The surface this binder covers is a largely helical face of the Mutator-like transposase domain-containing protein from Nephilidae, where nonpolar and aromatic side chains lie among basic ones, with loops along the edge. The binder is a 63-residue miniprotein with three helices.

The target's sequence: MCKRKKIPDLNESFSSFGDSVGILNAIMNLNILAFVFKNEVHCKMCNSGLDMQVLKGKSGLAITFVLKCFACPYRVEFSSSNFHEGTQIATINTRFVYAMRSIGKGAEAGRMFCGVMNLPQPPTRFSPYGKRILNAAKLVYEDSIQNAAKEAICEK

The binder's starting sequence: MSIEEFNRKVFNYIDELFAEAAENPEELKDVIAASQGGAEDDAGSEEDLRNDREFRRLQALLL

A model of the two together, with the target as the first chain:
């Protein structure tokens, strides 16, 4: 009875975002994304193409997109970033400040980096983010100390 | 711990801190203003520089 061979798992594509890593970010040319919505995606109401526009909101690195149907009044908005639960604070801004501080840079360096990369203007002040980032790092540290103490006690 | 585990734990606590602050929106006005480009430049703030140094010290200790 040797006829059964395990069928290889041919569905190893990782086009499903968030399954293996949580949040996945990328830097992209928005003109390419707009082209895809115009030419490869259709309005769910009338099957025409979609016009992707960028709203001029000031939310640091977070961008609000509007998809408008070319033929009907359908529109939908979505952001390039998640938001901290219950707030309008985009998580990408927090992550940017965290990254810059992790390499010893401040807001001026961040503005320069975003300017060179042709990204939106990042947060102009880091200190409100930095305060919360520090508090979170302190909690991670305190948790690691408590775990080490628990391990020592349990070994007795 | 790995850099990935450290970062994940930090961001989990960040989310908790913001969720608590969301119950009183006045606590988040400074962050909102900072992202909108209307906040004053905080260059030279001693508190911010100390917070930055302490964060990097904790990061180095745990990695």
């Amino acid at each position: 009875m040797c006829k059964r061979k395990k069928i290889p798992d041919l569905n190893e594509s990782f086009s499903s975002f968030g399954d293996s890593v949580g949040i996945l970010n990328a830097i992209m040319n928005l003109n390419i994304l707009a082209f895809v919505f115009k030419n490869e995606v259709h309005c769910k109401m009338c099957n025409s193409g979609l016009d992707m526009q960028v709203l001029k909101g000031k939310s640091g690195l977070a961008i609000t997109f509007v998809l408008k149907c070319f033929a009907c009044p359908y529109r939908v908005e979505f952001s390039s970033s998640n938001f901290h639960e219950g707030t309008q604070i985009a998580t990408i801004n927090t992550r940017f400040v965290y990254a810059m501080r992790s390499i010893g840079k401040g807001a001026e360096a961040g503005r320069m980096f975003c300017g060179v990369m042709n990204l939106p203007q990042p947060p102009t002040r880091f200190s409100p983010y930095g305060k919360r980032i520090l508090n979170a790092a302190k909690l991670v540290y305190e948790d690691s100390i408590q775990n080490a103490a628990k391990e020592a006690i349990c070994e007795k | 711990m790995s850099i990935e585990e450290f970062n994940r734990k930090v961001f989990n606590y960040i989310d908790e801190l913001f969720a608590e602050a969301a119950e009183n929106p006045e606590e988040l006005k400074d962050v909102i203003a900072a992202s909108q480009g209307g906040a004053e430049d905080d260059a030279g703030s001693e508190e911010d520089l100390r917070n930055d140094r302490e964060f990097r010290r904790l990061q180095a200790l745990l990695l």

Every structure and outcome here is computed, and none has been checked by experiment.

Binder helix 1 runs along the target's Tyr98, Ala136 and Val140, helix 2 meets Ile89 and Pro128, and helix 3 lies against Arg101, Leu134 and Tyr141. All substitutions are in the binder, and any residue numbered above 63 is the target's. Each mutant is made from, and compared with, the baseline, meaning the best design so far.

How does Glu54Ile affect the bound state? It is predicted to be essentially unaltered. Glutamate and isoleucine both rest against the target's Leu134 from helix 3, so the nonpolar stem of glutamate may already supply what this contact needs. The starting design remains the baseline.

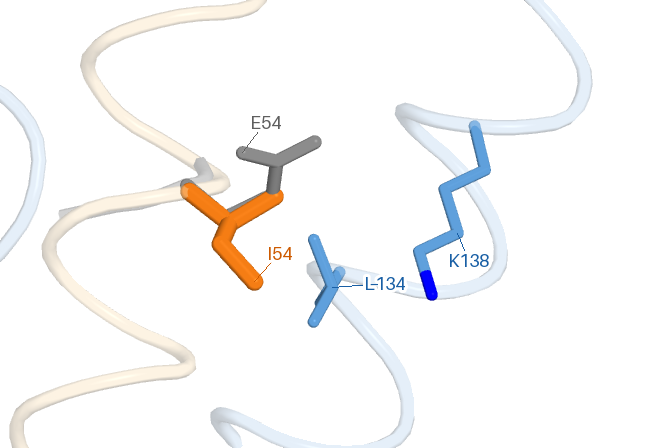
Glu54Ile beside the target's Leu134 and Lys138, with the old side chain gray, the new one orange and target residues blue. Throughout, dashed lines are the polar contacts of just the one model drawn; the text follows the consensus of the predictions, so the two can differ.

Is binding gained or reduced with Leu58Ala? Reduced, in the prediction. Leucine reaches from helix 3 to the target's Ala137, Lys138 and Tyr141, whereas alanine holds no lasting contact. The binder's Leu61 now meets Tyr141 and its Glu54 pairs with Lys138, but these apparently cannot replace the lost packing. Leucine stays.

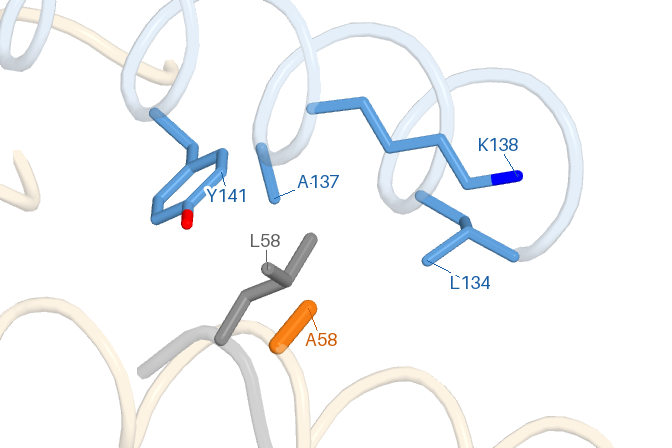
Leu58Ala with the target's Leu134, Ala137, Lys138 and Tyr141.

What, is the predicted effect of Phe11Tyr + Ile32Lys on binding? Neutral. In helix 1, tyrosine keeps phenylalanine's contacts with the target's Arg95 and Tyr98 but leaves Thr94. In helix 2, lysine still lies against Ile89 and adds a hydrogen bond to Gln88. Both sites seem to accept a polar tip, and neither change is kept.

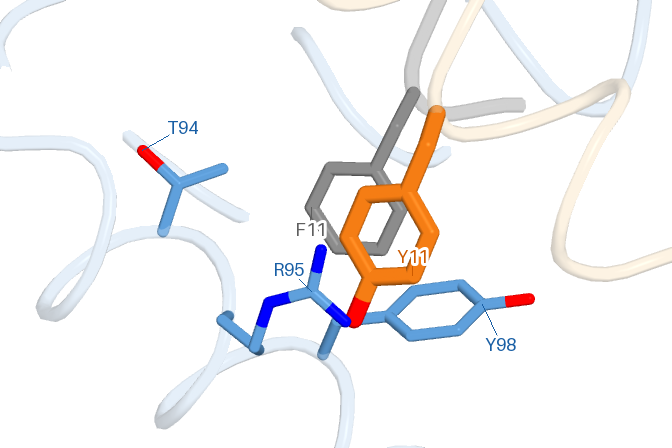
Phe11Tyr with the target's Thr94, Arg95 and Tyr98.

Would Ala39Ile + Leu58Val make a stronger or a weaker candidate? Neither; it is modelled as equivalent and is set aside. Loop position 39 has no settled contact before or after. Valine at 58 gives up the target's Lys138 and Tyr141 but, unlike alanine, still reaches Ala137. That foothold may be enough, although the accompanying substitution clouds the comparison.

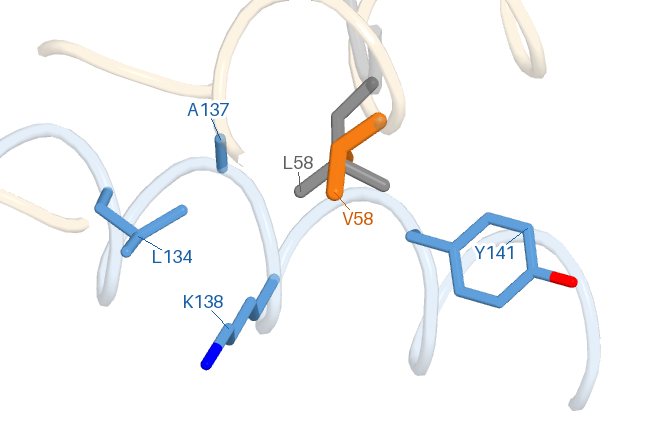
Leu58Val with the target's Leu134, Ala137, Lys138 and Tyr141.

Is predicted binding lower or higher after Val31Ala? Essentially the same. Valine in helix 2 touches the target's Ile89, Pro128, Tyr129 and Arg132. Alanine retains only Tyr129, adding a hydrogen bond to it from the binder's backbone. The binder's Asp30 loses its salt bridges while Glu27 forms one with Arg132, so the changes may offset each other. The baseline stands.

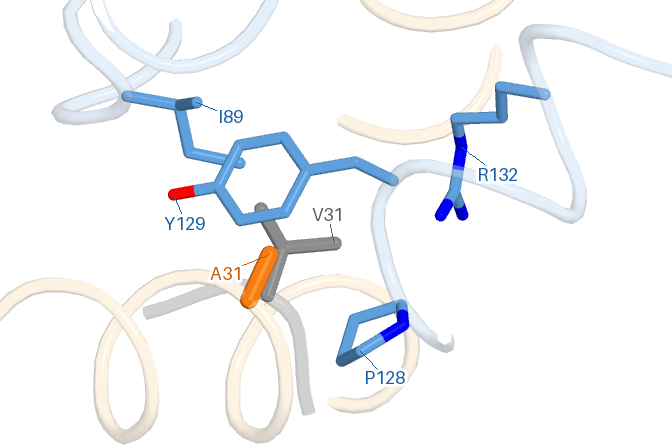
Val31Ala with the target's Ile89, Pro128, Tyr129 and Arg132.

Does Ser35Asn + Asn51Asp show enhanced affinity over the baseline? No, the computed affinity is comparable. Serine in helix 2 makes a backbone-to-backbone hydrogen bond with the target's Gly60. Asparagine trades this for contact with the target's Ser59 and a hydrogen bond to Tyr129. Position 51 in helix 3 touches Leu134 either way. Neither substitution is adopted.

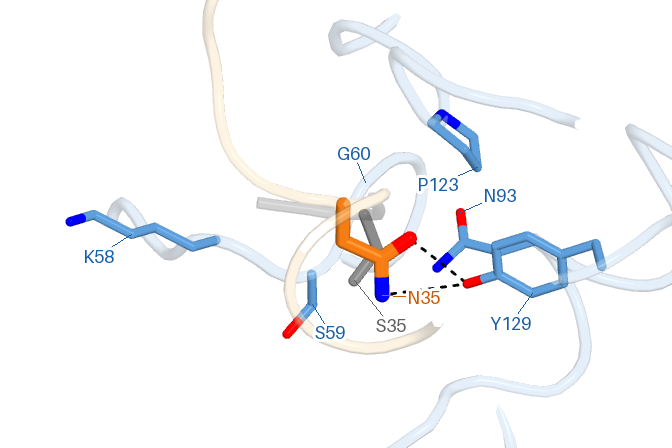
Ser35Asn with the target's Lys58, Ser59, Gly60, Asn93, Pro123 and Tyr129.

What does Ile32Val do to the bound state? Its predicted stability is unaltered. Valine preserves the contact with the target's Ile89 and also meets Gln88. This loop seems not to need isoleucine's extra carbon, but removing it brings no advantage, so isoleucine remains.

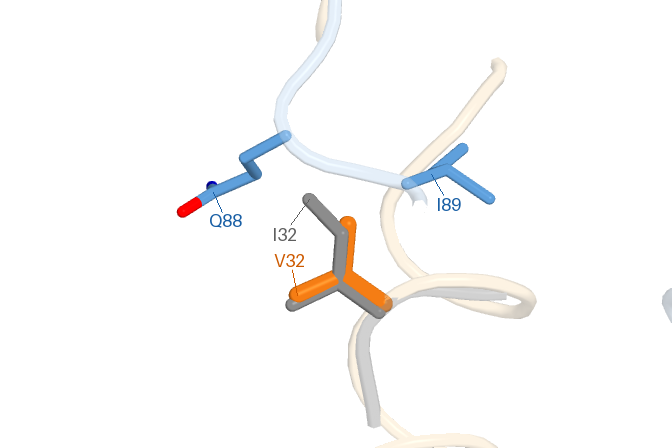
Ile32Val with the target's Gln88 and Ile89.

Does Phe18Val gain or lose binding? Neither, according to the model. The ring in helix 1 spans the target's His84, Ile89 and Arg132, while valine reaches only His84. The binder's Asp30 also loses its salt bridges, though its Leu17 now contacts Arg132. A smaller nonpolar side chain appears adequate here, but the baseline keeps phenylalanine.

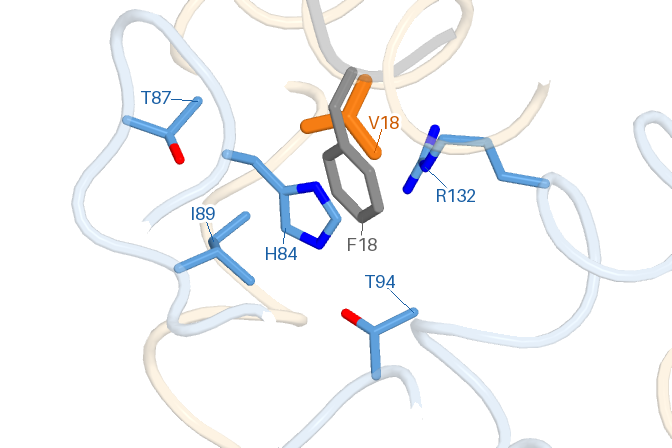
Phe18Val with the target's His84, Thr87, Ile89, Thr94 and Arg132.

What effect is Phe18Ser expected to have on binding? Negative. Serine keeps the target's His84, loses Ile89, and hydrogen-bonds to Arg132 where the ring lay against it. The binder's Glu27 loses its backbone hydrogen bond to that arginine. Asp30's salt bridges go too, but they also went with valine, so the likelier cause is that serine is too small and polar to cover this patch. The mutant is dropped.

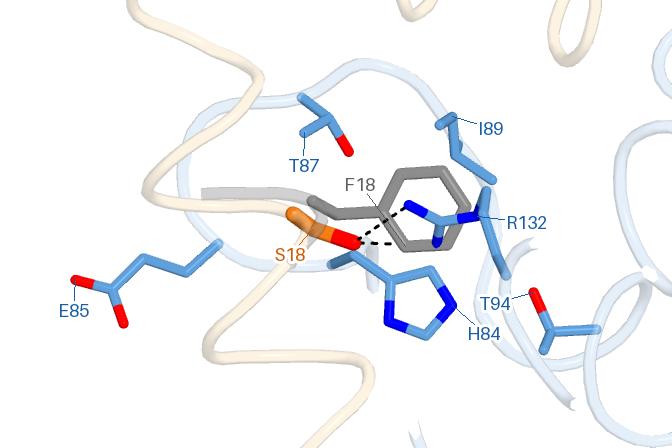
Phe18Ser with the target's His84, Glu85, Thr87, Ile89, Thr94 and Arg132.

Is Gly37Asn a stronger or a weaker candidate? It seems equivalent in the prediction. Glycine in this binder loop only grazes the target's Thr124, and asparagine only grazes the target's Lys58 and Gln121. A nearby salt bridge appears between the binder's Asp41 and Arg111, without evident benefit. Glycine stays.

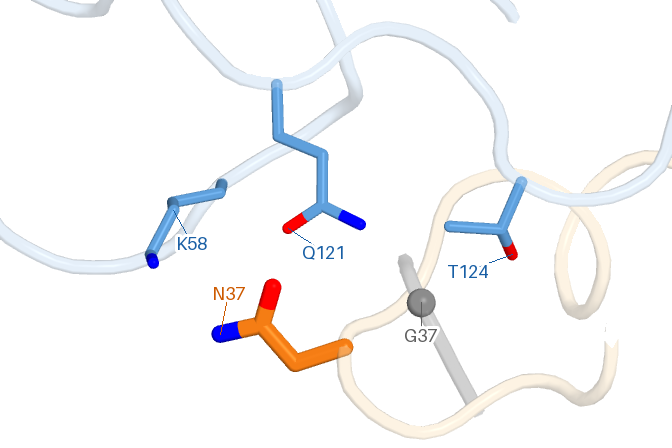
Gly37Asn with the target's Lys58, Gln121 and Thr124.

Is binding lower or higher after Phe11Met + Ser35Asp? Higher, the model predicts, and this mutant becomes the baseline. Methionine keeps the target's Arg95 and Tyr98 while losing Thr94. Aspartate retains serine's backbone bond to the target's Gly60, adds contacts with the target's Ser59 and Asn93, and hydrogen-bonds to Tyr129. Elsewhere, the binder's Phe18 reaches Tyr129 and its Arg56 bonds to the backbone of Arg101, while Asp30's salt bridges disappear.

Asparagine at 35 also bonded to Tyr129, but gave up the target's Gly60. Holding both is a plausible advantage, yet neither substitution is tested alone, so the credit belongs to the pair.

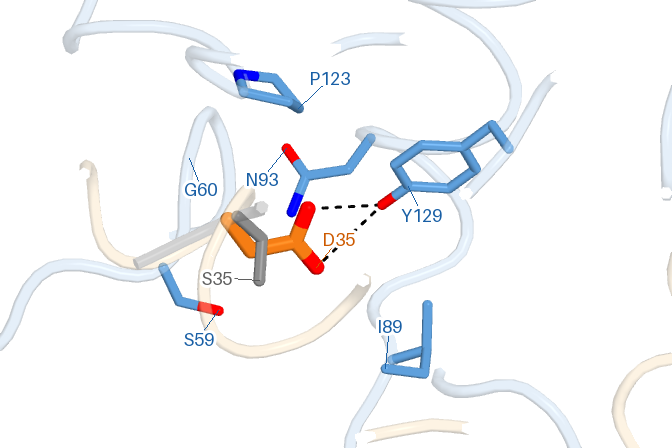
Ser35Asp with the target's Ser59, Gly60, Ile89, Asn93, Pro123 and Tyr129.

Does Ala34Glu + Asp52Val enhance affinity over this baseline? No, predicted affinity is diminished. Alanine in helix 2 sits against the target's Arg125 and hydrogen-bonds through its backbone to Thr124, whereas glutamate finds no stable partner. In helix 3, valine touches Arg101 and Gly104 but cannot make aspartate's salt bridge to Arg101. Either loss could be responsible, and both substitutions are discarded.

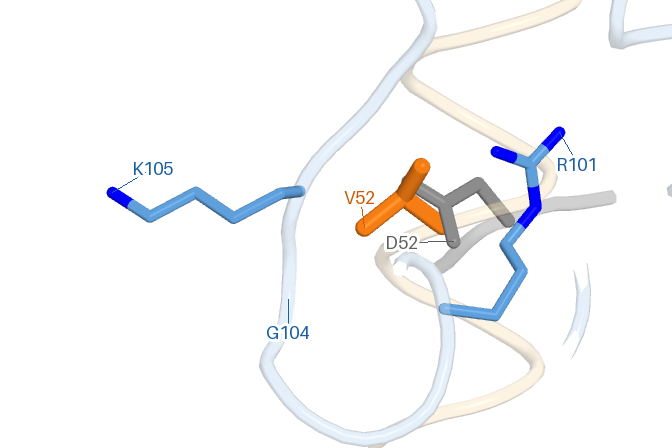
Asp52Val with the target's Arg101, Gly104 and Lys105.

How does Asn51Asp alone affect the bound state? The modelled complex is about as stable as before. Both side chains touch the target's Leu134, and the added charge forms no salt bridge of its own. Their similar shape probably matters more than their charge, and asparagine is retained.

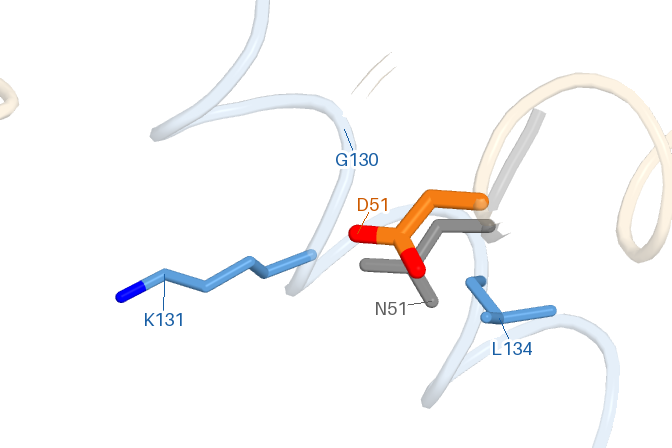
Asn51Asp with the target's Gly130, Lys131 and Leu134.

Is binding gained or reduced with Ile32Lys by itself? Neither; it is predicted to be unchanged. Lysine again preserves the contact with the target's Ile89 and hydrogen-bonds to Gln88. Such a bond may be worth little where water can offer the same. The baseline is left as it is.

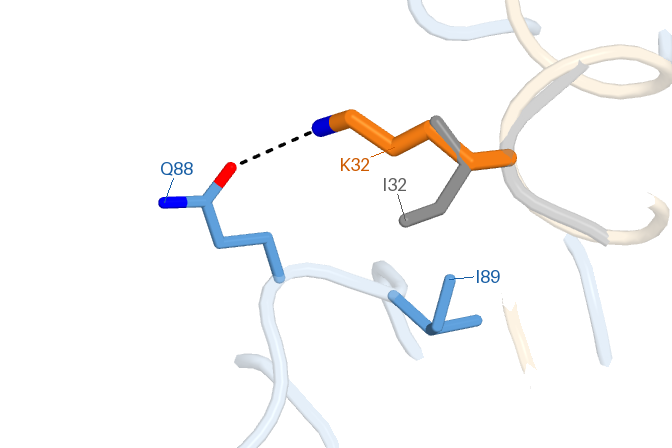
Ile32Lys with the target's Gln88 and Ile89.

What is the computed effect of Gln59Arg on binding? Positive, and arginine is carried forward. In the current baseline, this helix 3 glutamine only brushes the target's Ser102, and arginine does no more, so direct contacts do not explain the result. Farther away, the binder's Asp30 regains its salt bridges with Lys131 and Arg132, and its Leu17 leaves Arg132. A subtle shift in how the binder sits is possible.

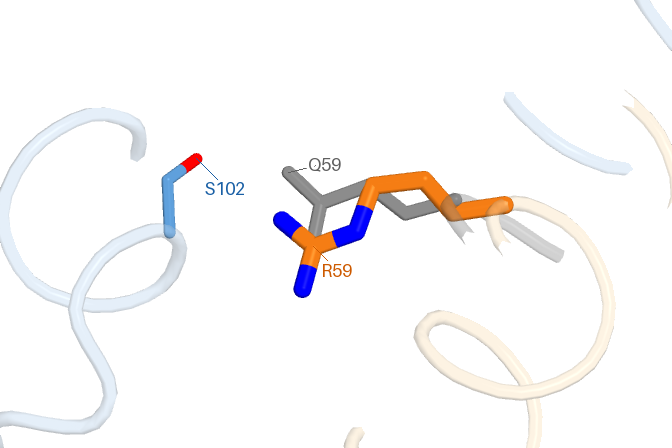
Gln59Arg with the target's Ser102.

Would Ile14Leu + Phe55Tyr be a stronger or a weaker candidate? Neither; the two designs are predicted to be on a par. Leucine in helix 1 keeps isoleucine's contacts with the target's Thr94, Ile133 and Ala136 and adds Arg132. Tyrosine in helix 3 keeps phenylalanine's contacts with Tyr98, Ile133 and Ala137 and adds a hydrogen bond to Tyr98. These conservative swaps seem to preserve the existing fit, and neither is kept.

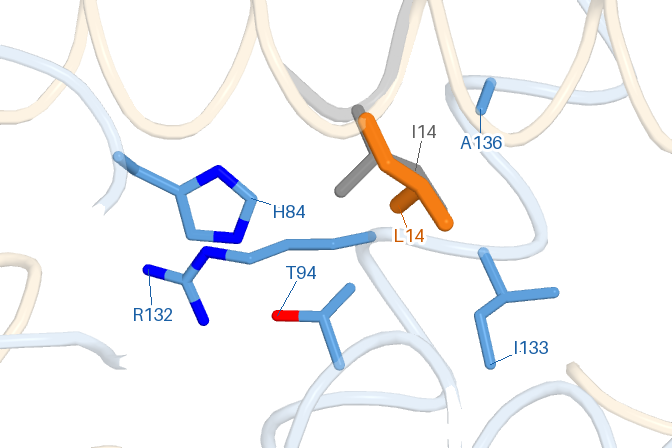
Ile14Leu with the target's His84, Thr94, Arg132, Ile133 and Ala136.

Is binding lower or higher after Val10Ile + Arg59Gln? Lower, by prediction. Valine in helix 1 touches the target's Tyr98, and isoleucine extends to Ala136, Ala137 and Val140 as well. Glutamine makes a hydrogen bond to Ser102, which arginine hardly reached. However, the binder's Met11 loses Tyr98 and its Asp30 loses the salt bridge to Arg132. Undoing the helpful arginine could account for the decline, so isoleucine cannot be judged separately. The baseline holds.

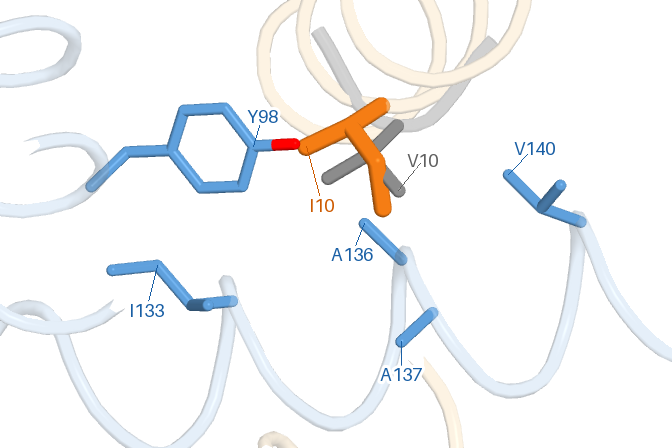
Val10Ile with the target's Tyr98, Ile133, Ala136, Ala137 and Val140.

Does Glu27Met + Arg56Lys show enhanced affinity? No, its predicted affinity is comparable, and it is not adopted. Position 27 in helix 2 bonds to the target's Arg132 through its own backbone, which methionine does as readily as glutamate. Lysine in helix 3 loses arginine's hydrogen bond to the backbone of Arg101, suggesting that this bond is dispensable.

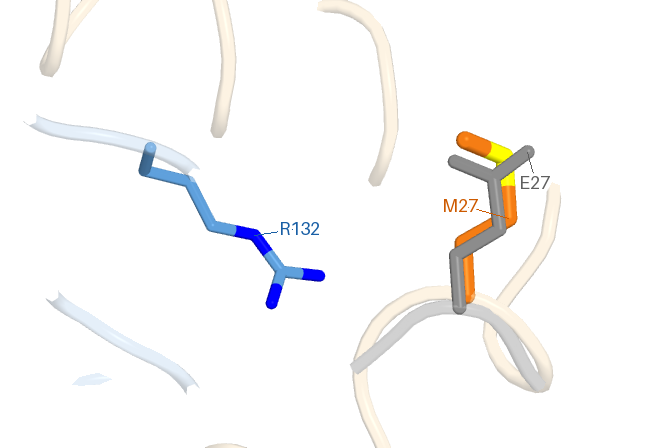
Glu27Met with the target's Arg132.

How would you characterise the impact of Met11Val on the bound state? It is predicted to be little altered. In the current baseline, methionine touches the target's Thr94, Arg95 and Tyr98, while the shorter valine reaches only Tyr98. Every residue tried here meets that ring, which may be all the position requires. Methionine stays.

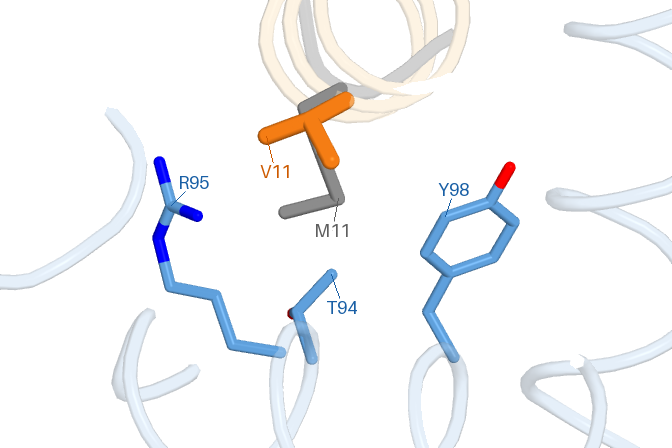
Met11Val with the target's Thr94, Arg95 and Tyr98.

The best design overall carries Phe11Met + Ser35Asp + Gln59Arg. It is predicted to bind far better than the starting design, and its interface is modelled with confidence.

Its sequence: MSIEEFNRKVMNYIDELFAEAAENPEELKDVIAADQGGAEDDAGSEEDLRNDREFRRLRALLL

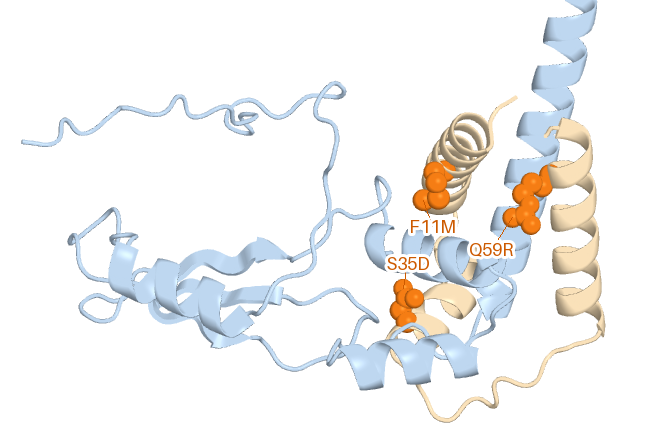
The whole final complex, with the target pale blue, the binder pale orange and the side chains that differ from the start as orange spheres.

For this target, the predictions favor nonpolar coverage of the helical face, bordered by polar contacts. Binder positions 10, 11, 14 and 55 cover the region around the target's Tyr98 and Ile133, with hydrophobic or aromatic side chains and some freedom of shape. Position 18 suits phenylalanine or valine near His84, and position 58 suits a nonpolar side chain long enough to reach Ala137. Serine at 18 and alanine at 58 are the changes to avoid there.

At the border, the predictions favor aspartate at 35, between the target's Gly60 and Tyr129, together with methionine at 11. They also favor arginine at 59, for reasons the contacts leave unclear. It is prudent to keep a small alanine at 34 beside Thr124 and an acidic residue at 52 facing Arg101, since replacing them together lowers predicted binding. Positions 27, 31, 32, 37, 51 and 54 tolerate the substitutions tried, and an added hydrogen bond or a wider set of contacts does not by itself make a design better in these predictions.